# Designing a minibinder against a cyanobacterial TonB-dependent receptor

The target is a TonB-dependent receptor-like beta-barrel domain-containing protein from Cyanophyceae, possibly just one domain of it.

Target sequence: MIAKKLNIAAGYAFIDARIDQDRVFPVGNQLNNAPQHTVGLWTSYEIQSSTFKGLGFGLGLFYVGERQGDLANSYSFPSYVRTDASIFYKRDRFRAALGVKNLFDVEYFDSSYGRNRVFYGEPLTLQGTISLEL

Starting minibinder, 67 residues: EEFIREEPLPRGGRAVLVRSGYRYIFIAFEIDDGRLNIFVLITNDPDLDPDTAFRRMFARYQEARRQ

Folding the sequences together gives this model.
Amino acid sequence: MIAKKLNIAAGYAFIDARIDQDRVFPVGNQLNNAPQHTVGLWTSYEIQSSTFKGLGFGLGLFYVGERQGDLANSYSFPSYVRTDASIFYKRDRFRAALGVKNLFDVEYFDSSYGRNRVFYGEPLTLQGTISLEL
Amino acid sequence: EEFIREEPLPRGGRAVLVRSGYRYIFIAFEIDDGRLNIFVLITNDPDLDPDTAFRRMFARYQEARRQ
Repeated sequence: MIAKKLNIAAGYAFIDARIDQDRVFPVGNQLNNAPQHTVGLWTSYEIQSSTFKGLGFGLGLFYVGERQGDLANSYSFPSYVRTDASIFYKRDRFRAALGVKNLFDVEYFDSSYGRNRVFYGEPLTLQGTISLEL
Repeated sequence: EEFIREEPLPRGGRAVLVRSGYRYIFIAFEIDDGRLNIFVLITNDPDLDPDTAFRRMFARYQEARRQ
């Protein structure tokens, strides 16, 4: 019988950030780059027995809701879902991980400070770590 | 295939950024409190300038270290 360890973490945030006082922009407008809704889900599975003890896998899903691009609230960016995945190994003093952030290479907008200052979100990124206690 | 930047780490070791076309490769390695740590990030990003790339990748290294 293979012993298993499944971990699930989920979170939701609601934030209503708006202009309270301003000389130029309407009071009540949403702050730019401030999504009202965000959801995170992370699940991991680690093998607990036999030759594969310490080997595990992770999957993360991250939703970011629609956000305004400027304080005038004159343009906005659609919601998106980003997927991350990893494989990891832990044994005694040794730890290693290989992960992929933005596994599906979703093109999304990270932030904006004007129509000529729009910044794309991070593309697919490979991450590797090794840690060894000497 | 060009070396962009190398910075020493506070407790010894180095963080290095290399670029080849649109590919950034960030490598950090150190020995801290008897533990060898190696961290690598690889991304392709045609719109990312080298200074922003280094700052972002170094921050990810620092976050990973705190884990």

The site centers on the target's last strand, Thr125 to Glu133, with Leu134 at one end and the loop Gly121 to Leu124 at the other. Binder strand 4 pairs with it through backbone hydrogen bonds, while binder helix 1 approaches the loop. Target residues named here are numbered 95 or above, and lower numbers belong to the binder.

The structures and binding effects that follow are computed predictions, and none is a laboratory measurement. Each mutant is compared with the reference, the best design up to that point.

## 1. I42V

I42V ranks far lower than the starting design. Position 42, on strand 4, keeps its backbone hydrogen bond to target Leu126, so the contacts do not explain the drop. Valine is one carbon smaller than isoleucine, and that bulk may matter for local packing.

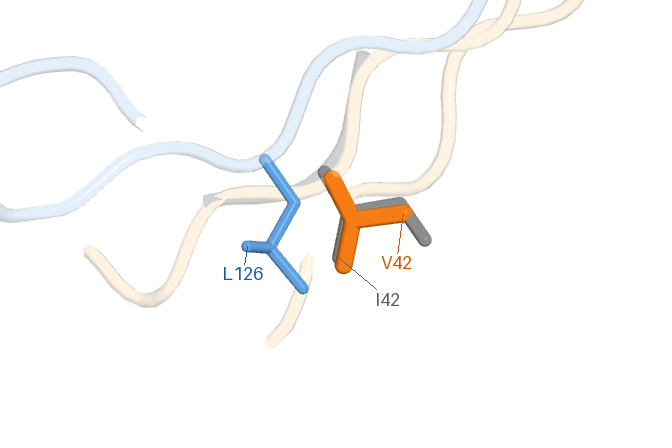
I42V beside target Leu126, with the old side chain in gray, the new one in orange and the target in blue. Only one of the repeated predictions is pictured each time, with dashes for its possible hydrogen bonds; a bond that most other predictions lack is treated as absent in the text.

## 2. G34D

With G34D, the rank is about the same. This loop residue, just before strand 4, hydrogen-bonds to the backbone of target Leu134 as either glycine or aspartate. Binder Leu36 stops resting against Leu134, at no apparent cost. The reference keeps Gly34.

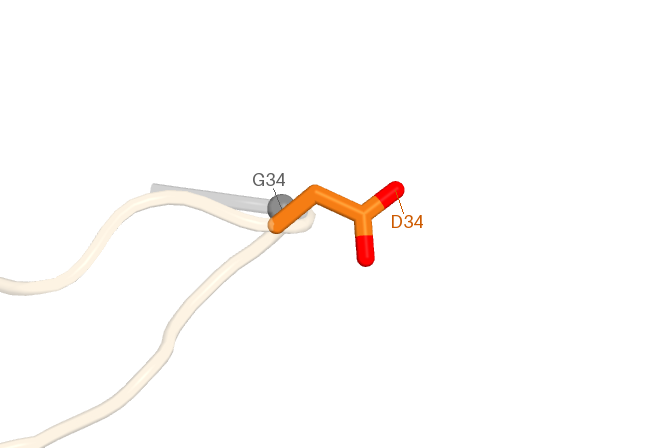
G34D in close-up, with no target residue near enough to draw.

## 3. R60E

The R60E mutant ranks higher. On helix 1, Arg60 forms a salt bridge with target Glu122. Glutamate reverses the charge and pairs with target Lys101 instead, although it now sits near the like charge of Glu122. The lysine appears to be the more rewarding partner. This mutant becomes the reference.

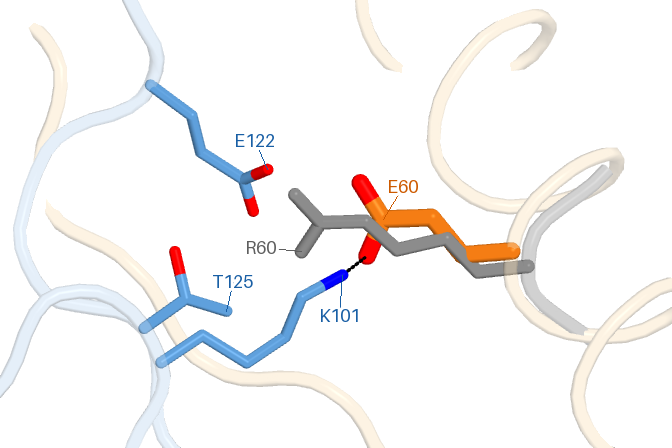
R60E with target Lys101, Glu122 and Thr125.

## 4. E7F+T43S+E63A

E7F+T43S+E63A ranks much worse. Positions 7 (strand 1) and 63 (helix 1) have no lasting target contact before or after. On strand 4, Ser43 still lies against target Thr125 but lacks the hydrogen bonds that Thr43 makes to it and to the Leu124 backbone. Binder Glu60 gains packing against Lys101. This mutant cannot separate the lost bonds from possible effects on the binder's own fold.

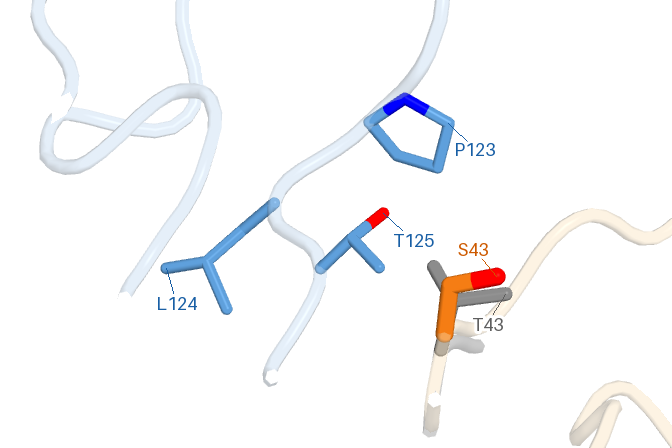
T43S with target Pro123, Leu124 and Thr125.

## 5. N37L

N37L ranks far below the reference. Asn37, on strand 4, hydrogen-bonds to target Ser131, which a leucine side chain cannot do. The mutant has no reliably predicted placement, so it is only an inference that the bond matters in this setting.

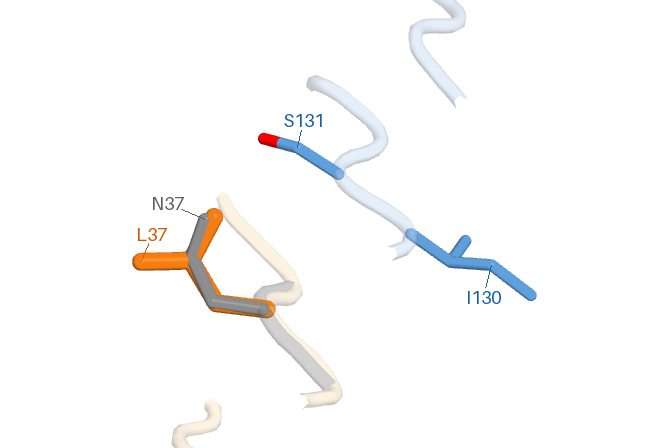
N37L laid onto the earlier design's pose, near target Ile130 and Ser131.

## 6. G34D

Tried on the reference carrying Glu60, G34D again ranks about level. The backbone bond to target Leu134 persists, and the added carboxylate finds no partner. Gly34 stays.

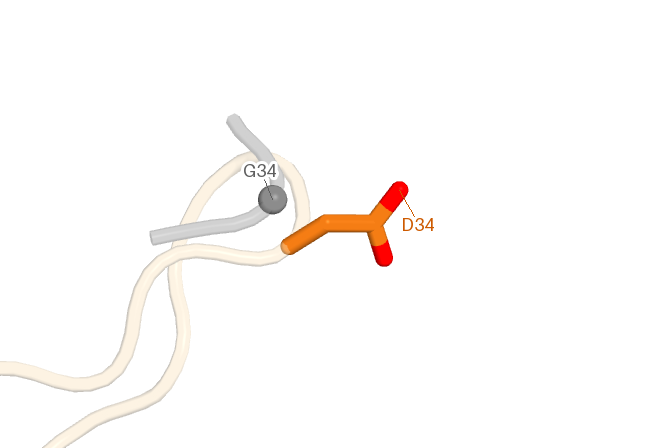
The G34D replacement, with no target residue within drawing range.

## 7. L36K

For L36K, the rank is far worse. Leu36, on strand 4, pairs with the backbone of target Leu132 and leans on Leu134. A charged lysine probably suits these nonpolar neighbors poorly, though the modelled complex is too uncertain to show new contacts.

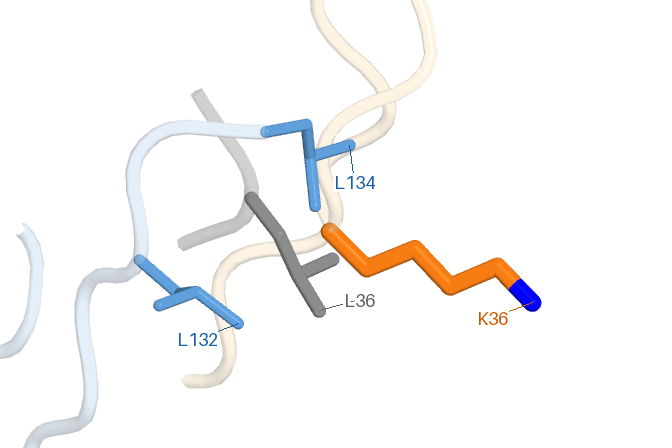
L36K superimposed on the earlier design's pose, beside target Leu132 and Leu134.

## 8. N37L+D45R+A64F

Together, N37L+D45R+A64F rank better. On helix 1, Ala64 only grazes target Gln127, whereas the larger Phe64 packs against Thr129. Loop residue 45 rests on target Pro123 as either aspartate or arginine. Leu37 gives up the hydrogen bond to Ser131 and just brushes it and Ile130.

Elsewhere, binder Arg35 loses its bond to Ser131 but also its unfavorable closeness to target Arg95, and binder Ile31 leaves Leu134. Since N37L alone ranks far lower, its effect evidently depends on its companions. The new aromatic packing may help, but neither A64F nor D45R is isolated. All three replacements enter the reference.

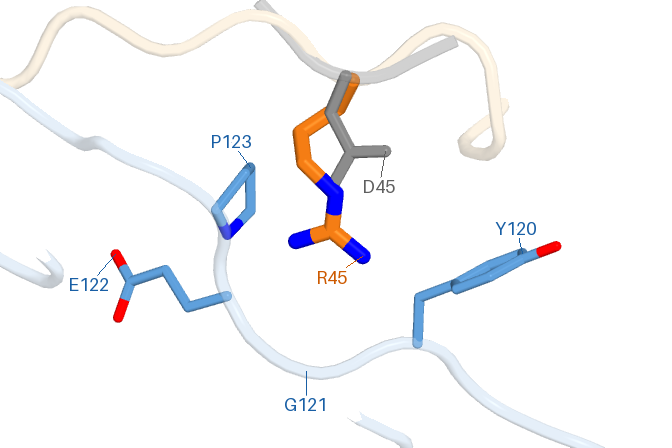
D45R beside target Tyr120, Gly121, Glu122 and Pro123.

## 9. R35W+V40H+I42T

R35W+V40H+I42T ranks far lower, and no dependable binding mode emerges. In the reference, Arg35 only skims target Ser131 to Glu133, while Val40 and Ile42 pair with the backbones of Gly128 and Leu126. More polar side chains at 40 and 42 may disturb packing along strand 4, but the bulky tryptophan could also contribute.

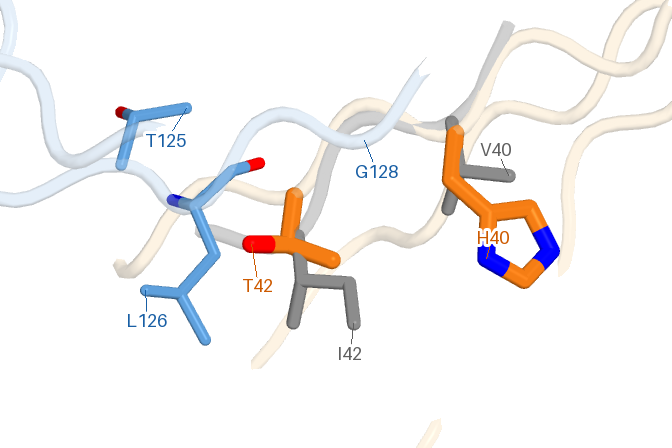
V40H and I42T laid onto the earlier design's pose, near target Thr125, Leu126 and Gly128.

## 10. T43S

On its own, T43S leaves the rank essentially unchanged. Serine keeps a hydroxyl, along with the hydrogen bond and packing to target Thr125, and loses only the bond to the Leu124 backbone. That bond seems dispensable here, so T43S alone may not explain mutant 4, although the reference has since changed. Thr43 is retained.

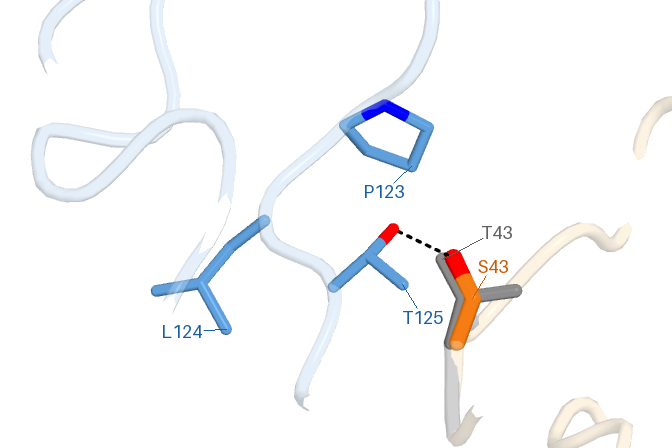
T43S next to target Pro123, Leu124 and Thr125.

## 11. L36I+L37R+I38V

The combination L36I+L37R+I38V ranks much lower. Positions 36 and 38 keep their backbone bonds to target Leu132 and Ile130, while Ile36 gains contact with Leu134 and Arg37 with Ser131. At the far end of the strand, however, binder Thr43 loses its bond to Leu124, and binder Asp47 no longer rests on target Tyr120. The strand may sit differently, but no single replacement can be blamed.

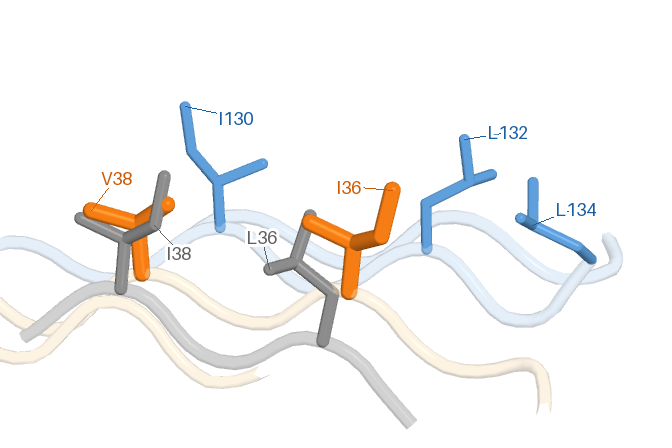
L36I and I38V with target Ile130, Leu132 and Leu134.

## 12. L37A+I38L+R45L

L37A+I38L+R45L also ranks far worse, with its position on the target unresolved. The replacements shrink a side chain near target Ser131, move the branch point of the residue paired with Ile130, and remove the charge beside Pro123. Leucine generally favors strands less than isoleucine does, which is one possible cause.

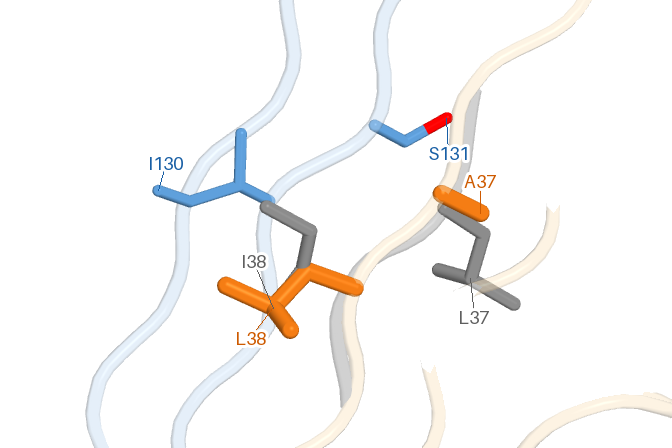
I38L and L37A overlaid on the earlier design's pose, near target Ile130 and Ser131.

## 13. L36M

The L36M mutant ranks far lower. Its backbone bond to target Leu132 survives, but the Thr43 bond to Leu124 and the Asp47 contact with Tyr120 disappear, as in mutant 11. Methionine is nonpolar but unbranched and flexible, which suggests that shape matters at position 36 as well as hydrophobicity.

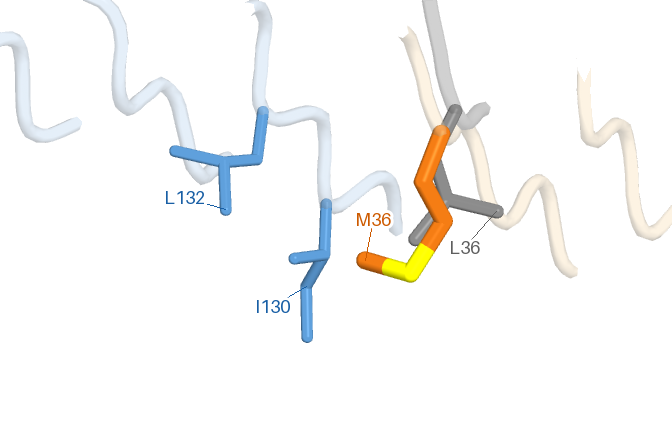
L36M with target Ile130 and Leu132.

## 14. E60I

With E60I, the design ranks much worse and has no trustworthy predicted pose. Isoleucine cannot form the salt bridge to target Lys101, and removing the like charge near Glu122 evidently does not compensate. Together with mutant 3, this points to the value of glutamate here.

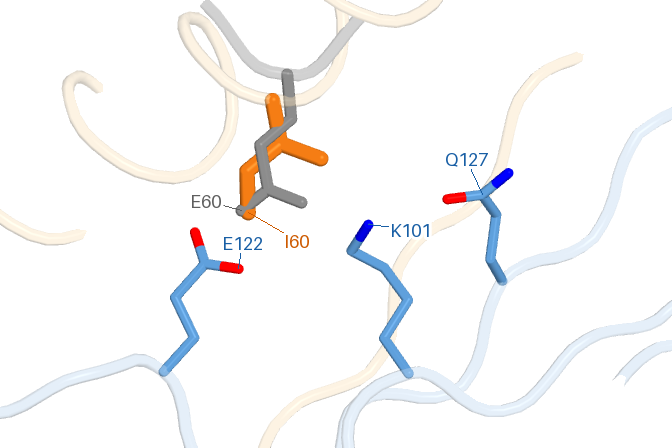
E60I near target Lys101, Glu122 and Gln127.

## 15. L36E+F39V+E60D

L36E+F39V+E60D ranks far below the reference, and the binder slides along the target strand. Residue 36 pairs with target Leu134 instead of Leu132, and Val39 meets Ser131, whereas Phe39 covers Gln127 and Thr129. Binder Gly34, Ile38 and Val40 lose their backbone bonds.

Asp60 keeps the Lys101 salt bridge and touches Gln127, Arg35 pairs with Glu133, and Leu37 meets Leu132 and Glu133. These contacts apparently cannot make up for the disrupted strand pairing.

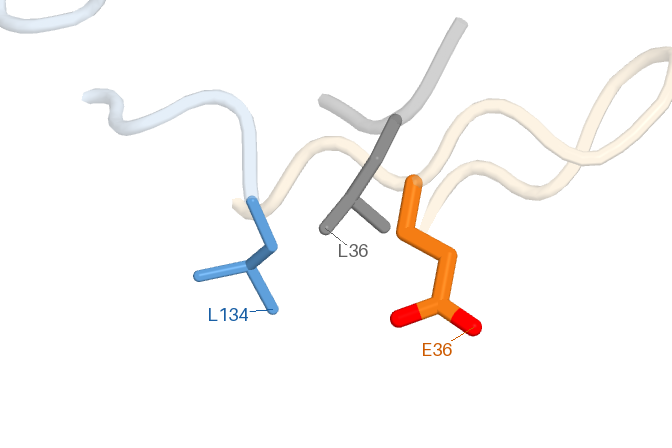
L36E near target Leu134, with the old binder laid onto the new pose.

## 16. L41Y+I42H+R56W

L41Y+I42H+R56W ranks lower. On strand 4, Tyr41 keeps leucine's packing on target Thr125 and Gln127, reaches Lys101, and hydrogen-bonds to Lys101 and Glu122. His42 retains the backbone bond to Leu126. On helix 1, Trp56 lies against Glu122, whereas Arg56 only brushes Phe119 and Tyr120.

Binder Ile31 regains Leu134 and Glu60 is no longer close to Glu122, but the Thr43 bond to Leu124 and the Asp47 contact with Tyr120 are lost. Replacing Ile42 may contribute, given mutant 1, though it is not isolated here.

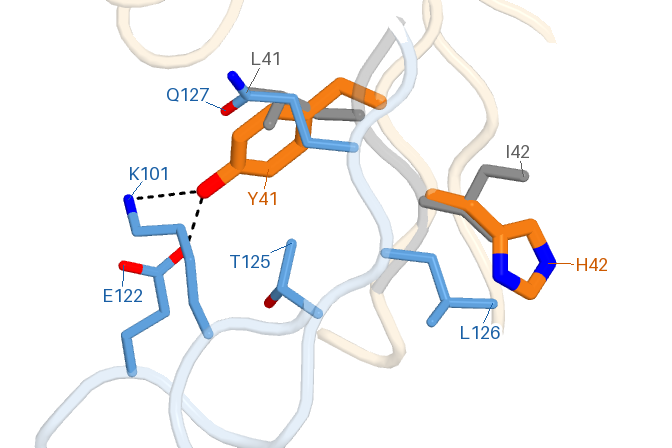
L41Y and I42H with target Lys101, Glu122, Thr125, Leu126 and Gln127.

## The final design

The best design is mutant 8, which carries N37L+D45R+R60E+A64F relative to the start. It ranks far higher than the starting design, and its interface is predicted with confidence.

Final sequence: EEFIREEPLPRGGRAVLVRSGYRYIFIAFEIDDGRLLIFVLITNRPDLDPDTAFRRMFAEYQEFRRQ

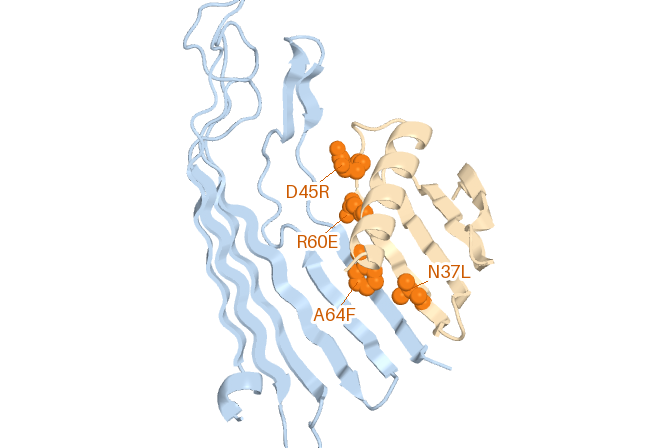
The whole final complex, with the target in pale blue, the binder in pale orange and side chains that differ from the start as orange spheres.

## What this target wants from a binder

The predictions favor a strand held in register, with binder positions 34, 36, 38, 40 and 42 bonded to the backbones of target Leu134, Leu132, Ile130, Gly128 and Leu126. Branched nonpolar side chains suit 36 to 42 in this series, especially Leu36 and Ile42, where even conservative replacements rank far lower. The evidence for Ile38 and Val40 comes only from combined replacements. Between them, Phe39 and Leu41 cover target Thr125, Gln127 and Thr129. Position 43 accepts threonine or serine, whose hydroxyl can reach Thr125, and position 34 accepts glycine or aspartate.

From the helix, the predictions favor glutamate at 60, facing target Lys101. Phe64 against Thr129, Arg45 against Pro123 and Leu37 are supported only as a set, and Asp47 rests on Tyr120 in that design.

The predictions argue against a positive or nonpolar residue at 60, charge at 36, replacing Asn37 with leucine alone, and gaining side-chain contacts at the expense of the strand pairing.